# Side-chain changes in a minibinder against a Paenibacillus C40 family peptidase

The surface covered by the binder on its target, a C40 family peptidase from Paenibacillus, comprised a short helical stretch, neighbouring strand residues and the surrounding loops. It mixed hydrophobic side chains with polar and charged ones. The binder was a helical minibinder of 63 residues.

Target sequence: MNTRALISYAKRYVGIQYRYDNPPIRFDCSSFVRHVFAKQGIRLPRTVLNQATVGMETQTDSLRVADLLFFYVKDKHPTDDIPGHVGIYAGKRQMIHCIPTSNIFLTSIDKPHWRRTFLFARTIYDDS

Starting binder sequence: MRRRRRSSETRARAFARAVLAENGRDDSEAARRAVAAFLRGLKSGDRRRSRERFFRALRRAIQ

In the starting design, binder helix 1 placed F15 against target I82, P83 and F120, while binder V19, E22 and N23 faced the target stretch from T47 to T53. Helix 3 also reached target T53 and formed salt bridges with target E57 and R122. Each trial altered the best design so far, termed the incumbent, and was compared with it. No measurements entered this work; all structures and outcomes were predicted.

## 1. R11K, E52G and R59K

The variant carrying R11K, E52G and R59K was predicted to bind about as well as the starting design, which remained the incumbent. On helix 1, lysine still lay against target D81 but lacked the arginine's salt bridge. On helix 3, glycine gave up the contacts of binder E52 with target M56, E57 and R122, and K59 lost the packing on target T53 and V54. These losses may have been offset by removing a negative charge near target E57, or by a new contact between binder V19 and target L49.

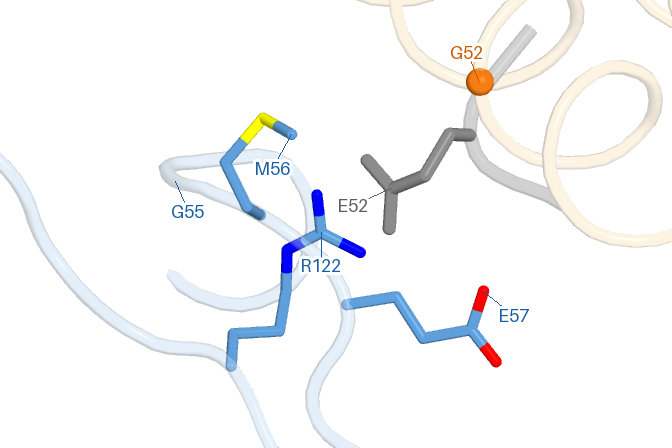
The E52G change, with the old side chain in gray, the new residue in orange and target G55, M56, E57 and R122 in blue. Here and below, any dashes link polar atoms that lie close in one sampled model; a bond that most other predictions lack is treated as absent in the text.

## 2. A18I

With A18I, predicted affinity was compromised, and the change was discarded. The alanine on helix 1 had rested against target I82, whereas the variant could not be placed reliably on the target. A larger, branched side chain may not have fitted that space.

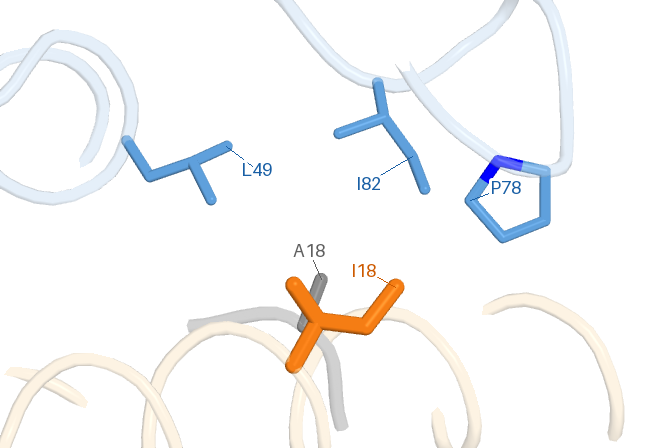
The A18I change beside target L49, P78 and I82.

## 3. E22D, N23Q and E52P

With E22D, N23Q and E52P, the binder was expected to bind less tightly, so the incumbent stood. Binder E22 and N23 had formed hydrogen bonds to target T47 and N50, respectively, and binder E52 had paired with target R122. No dependable binding arrangement emerged for the variant. Altering side-chain length can misalign hydrogen bonds, and proline can distort a helix, but these possible causes could not be separated.

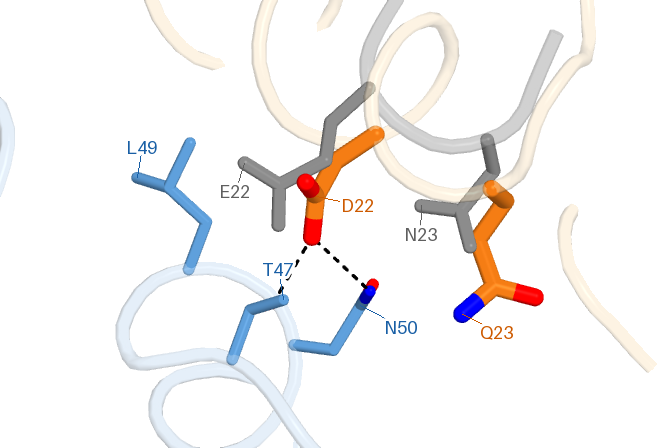
The E22D and N23Q changes with target T47, L49 and N50.

## 4. F55L, R59Y and I62M

Modelling suggested that, with F55L, R59Y and I62M on helix 3, the binder lost affinity, and the set was rejected. Binder F55 had contacted target T53, F120 and R122, binder R59 had lain on target T53 and V54, and binder I62 had grazed target N50 and T53. The variant's position was uncertain, leaving no contacts from which to assign the loss to any one change.

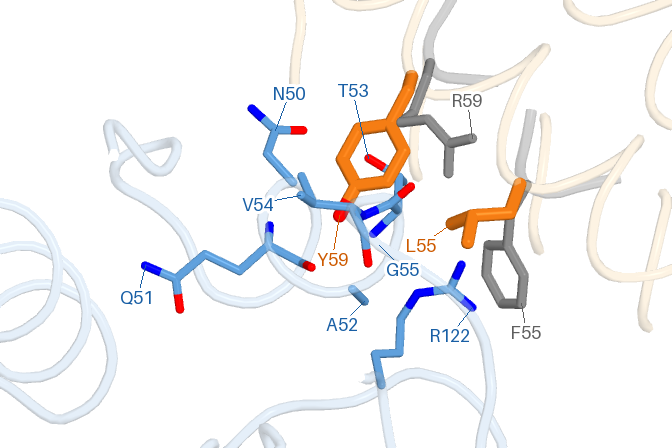
The F55L and R59Y changes, superimposed on the earlier design's pose, with target N50 through G55 and R122.

## 5. V19F

Grafting V19F onto the incumbent greatly improved its predicted grip, and the variant became the new incumbent. Valine on helix 1 had reached only target T53, whereas phenylalanine covered target L49, N50 and T53. The broad, flat ring probably buried surface on the target helix that valine had left exposed. Elsewhere, binder R6 gained packing on target T79, binder F15 reached target T53, and binder E22 formed a hydrogen bond to target N50.

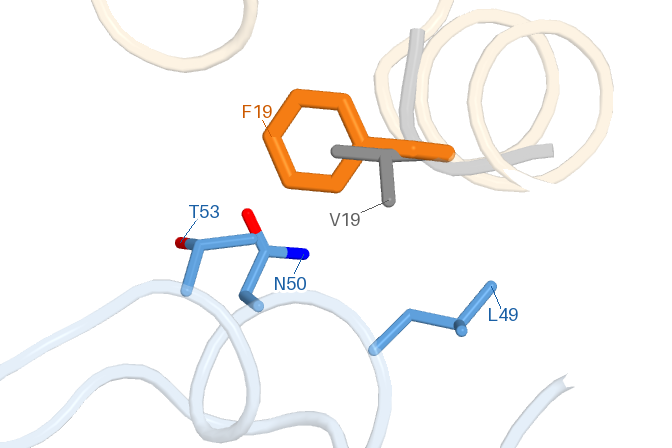
The V19F change with target L49, N50 and T53.

## 6. R51H

The R51H variant was computed to bind more weakly than the incumbent and was set aside. Histidine on helix 3 still lay against target E57, but a hydrogen bond replaced the arginine's salt bridge. A shorter, mostly neutral side chain was plausibly a poorer partner for this carboxylate. The loss came even though binder F15 gained contact with target A52 and binder E52 no longer sat close to the like charge of target E57.

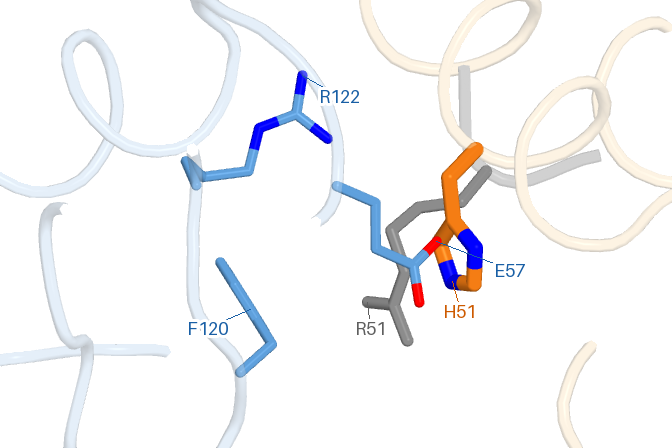
The R51H change near target E57, F120 and R122.

## 7. F19W, R59L and I62F

For F19W, R59L and I62F together, predicted affinity was severely compromised, and none was retained. The changes replaced the ring covering target L49, N50 and T53, an arginine hydrogen-bonded to the backbone of target T53, and an isoleucine in marginal contact with target N50. Added bulk around the target helix may have interfered, although the variant yielded no trustworthy complex in which to check this.

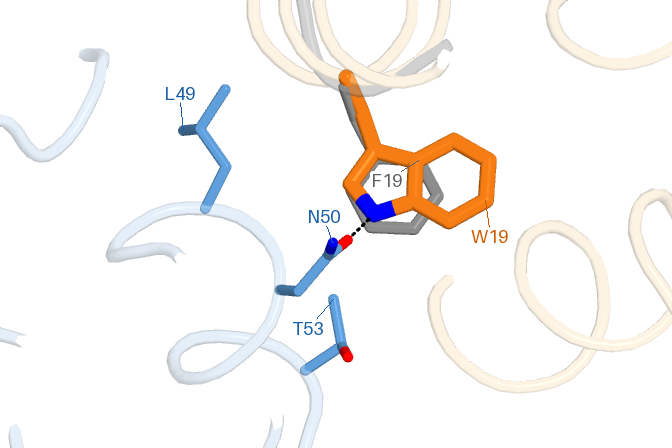
The F19W change beside target L49, N50 and T53.

## 8. R48L

With R48L, the binder was expected to bind about as tightly as before, and the arginine was kept. On helix 3, it had only brushed target E57, whereas leucine packed against that residue. A nonpolar contact with a charged loop residue apparently added little.

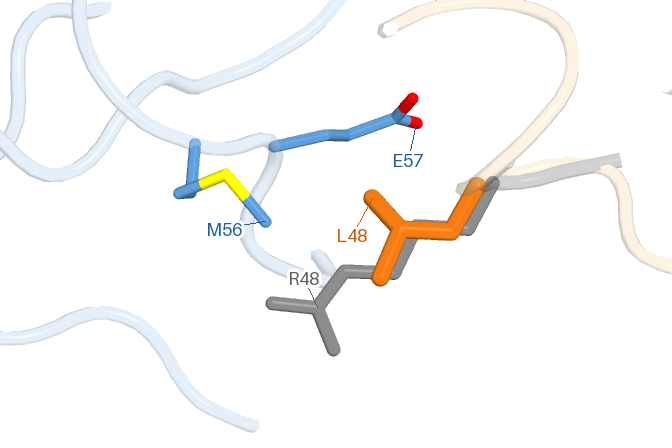
The R48L change with target M56 and E57.

## 9. R6Y, R48M and E52V

Modelling suggested that R6Y, R48M and E52V together cost the binder much affinity, so the incumbent stayed. Tyrosine in the binder's N-terminal loop preserved packing on target T79, and methionine scarcely reached target Q59. Valine lost the glutamate's packing on target M56, hydrogen bond to the backbone of target E57 and salt bridge with target R122. Binder E22 also lost its hydrogen bond to target N50. Since the set containing E52G had been tolerated in trial 1, the missing glutamate contacts were at best a partial explanation.

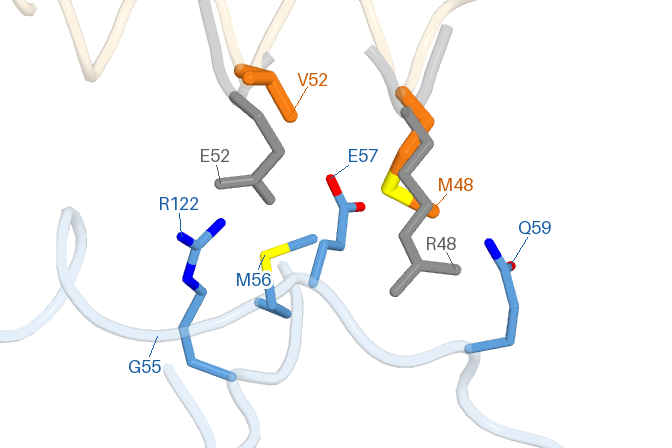
The E52V and R48M changes with target G55, M56, E57, Q59 and R122.

## 10. F55M

Introducing F55M left the incumbent's predicted grip essentially unchanged, and the change was not adopted. Methionine on helix 3 kept the contact with target T53 but lost that with target R122, while binder F15 gained one with target A52. An aromatic ring therefore seemed dispensable at binder position 55.

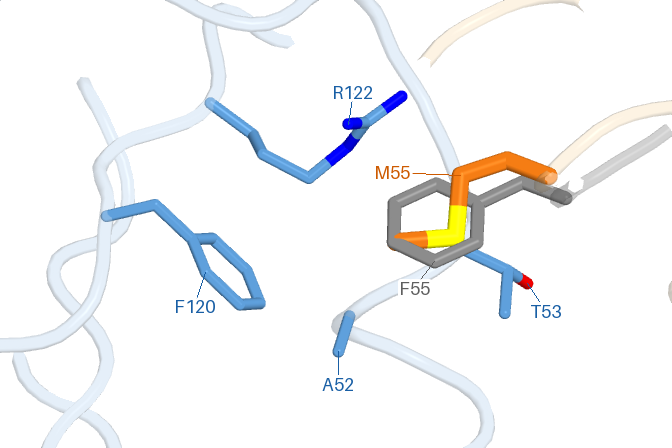
The F55M change among target A52, T53, F120 and R122.

## 11. R6E, R51M and F55L

The variant combining R6E, R51M and F55L was predicted to bind far more weakly than the incumbent and was discarded. Binder E6 left target T79 and lightly touched target D81, binder M51 could not form the salt bridge to target E57, and binder L55 kept target T53 but lost target R122. Removing two positive charges near acidic target loops, while adding a negative one, was a plausible cause, though no change was isolated.

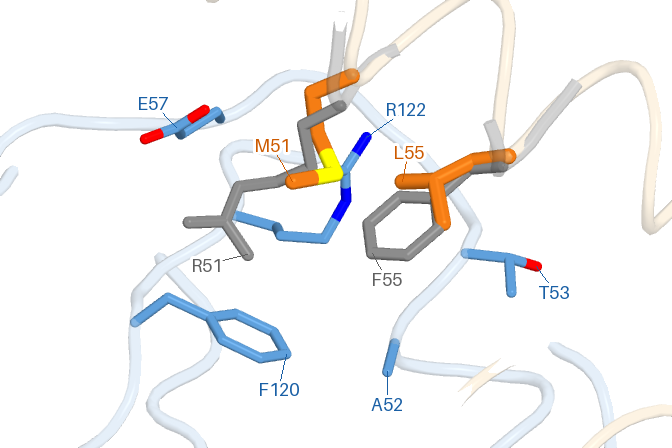
The F55L and R51M changes with target A52, T53, E57, F120 and R122.

## 12. F15W

Predicted affinity for F15W was improved, and the change was carried forward. In the incumbent, this helix 1 phenylalanine had contacted target L49, T53 and P83. Tryptophan retained these, added target A52, D81 and I82, and hydrogen-bonded to the backbone of target D81. The indole, with its larger face and NH donor, appeared suited to a site where hydrophobic side chains adjoined accessible loop backbone.

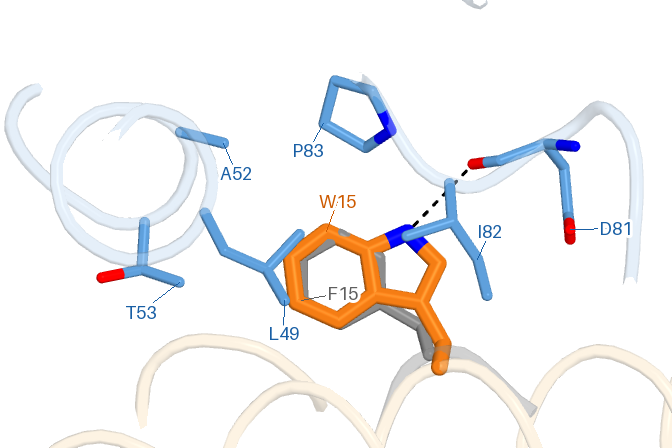
The F15W change with target L49, A52, T53, D81, I82 and P83.

## 13. F19L

With F19L, the binder was expected to bind much less tightly, and phenylalanine stayed. Leucine still met target L49 and N50 but no longer reached target T53. Hydrophobicity alone seemed insufficient at this helix 1 position, where the shape and span of the phenyl ring probably mattered.

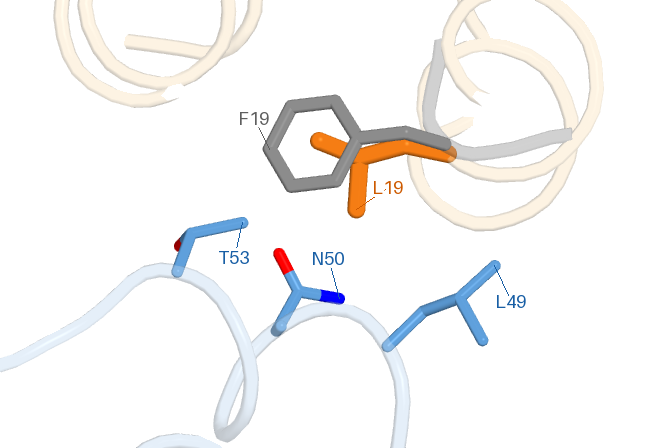
The F19L change with target L49, N50 and T53.

## 14. F19W

Modelling suggested that, with F19W alone, the binder lost a great deal of affinity, and the change was rejected. Like phenylalanine, tryptophan covered target L49, N50 and T53, and it even added a hydrogen bond to target N50. The contacts thus did not explain the result, although the larger ring may have fitted awkwardly.

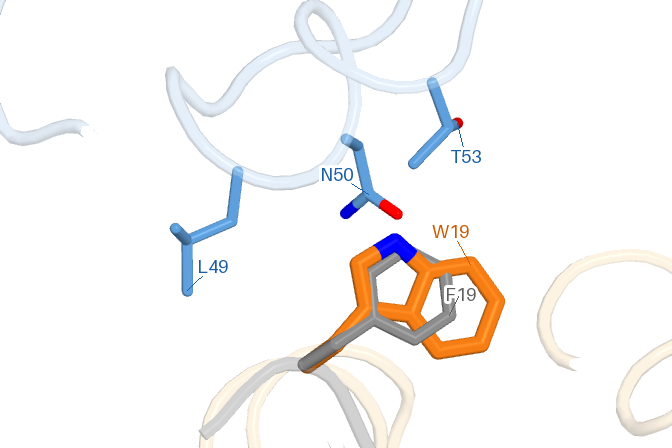
The F19W change facing target L49, N50 and T53.

## 15. S28P, K43R and F55L

Grafting S28P, K43R and F55L onto the incumbent strengthened its predicted grip, and all three were carried forward. Binder positions 28 and 43, on helix 2, had no persistent target contact before or after. Leucine on helix 3 kept target T53 but gave up the phenylalanine's contacts with target A52, F120 and R122. Binder W15 gained target F120 while losing target L49, A52 and T53. These contacts did not account for the gain. An effect on the binder's own fold was possible, but no single change could be credited.

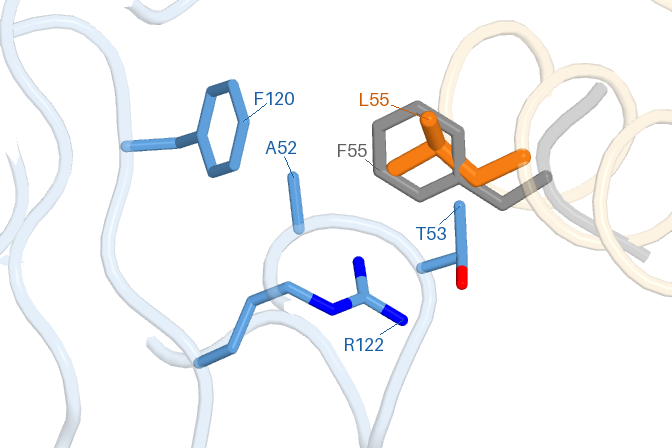
The F55L change with target A52, T53, F120 and R122.

## 16. R6Y, S8D and A31E

The variant bearing R6Y, S8D and A31E was computed to bind on a par with the incumbent, which was retained. Tyrosine lay against target T79 as arginine had, and binder positions 8 and 31, on helices 1 and 2, remained without lasting target contacts. New packing of binder A14 on target P78 brought no evident net benefit.

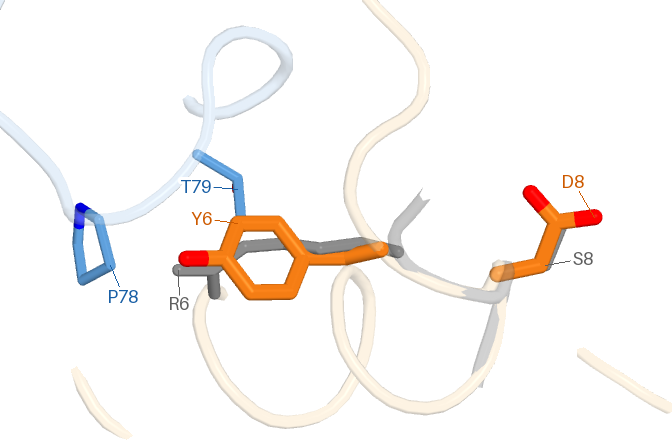
The R6Y and S8D changes near target P78 and T79.

## The final design and the preferences of the target

The best design overall came from trial 15 and carried F15W, V19F, S28P, K43R and F55L. It was predicted to bind far more strongly than the starting design, and its interface was modelled with confidence.

Final binder sequence: MRRRRRSSETRARAWARAFLAENGRDDPEAARRAVAAFLRGLRSGDRRRSRERFLRALRRAIQ

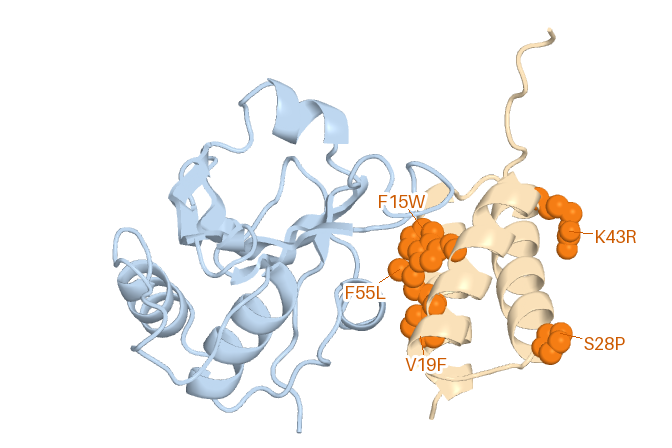
The whole final complex, with the target in pale blue, the binder in pale orange and the side chains that differ from the start as orange spheres.

The predictions favoured an interface built on two different aromatic residues of binder helix 1. Position 19 called for phenylalanine across target L49, N50 and T53, with valine, leucine and tryptophan all much poorer. Position 15 preferred tryptophan, which in the final model lay against target D81, I82, P83 and F120.

Around this core, binder E22 and N23 hydrogen-bonded to target T47 and N50, and binder R11 paired with target D80 and D81, although none was tested alone. On helix 3, the predictions favoured arginine at position 51, opposite target E57. Binder E52 paired with target R122 but was not clearly essential, and position 55 accepted several hydrophobic side chains against target T53.

The predictions argued against replacing binder F19 or R51 and against enlarging binder A18 to isoleucine. Less certainly, because the evidence came from combined changes, they also disfavoured resizing binder E22 and N23, proline or valine at binder position 52, and an acidic residue at binder position 6.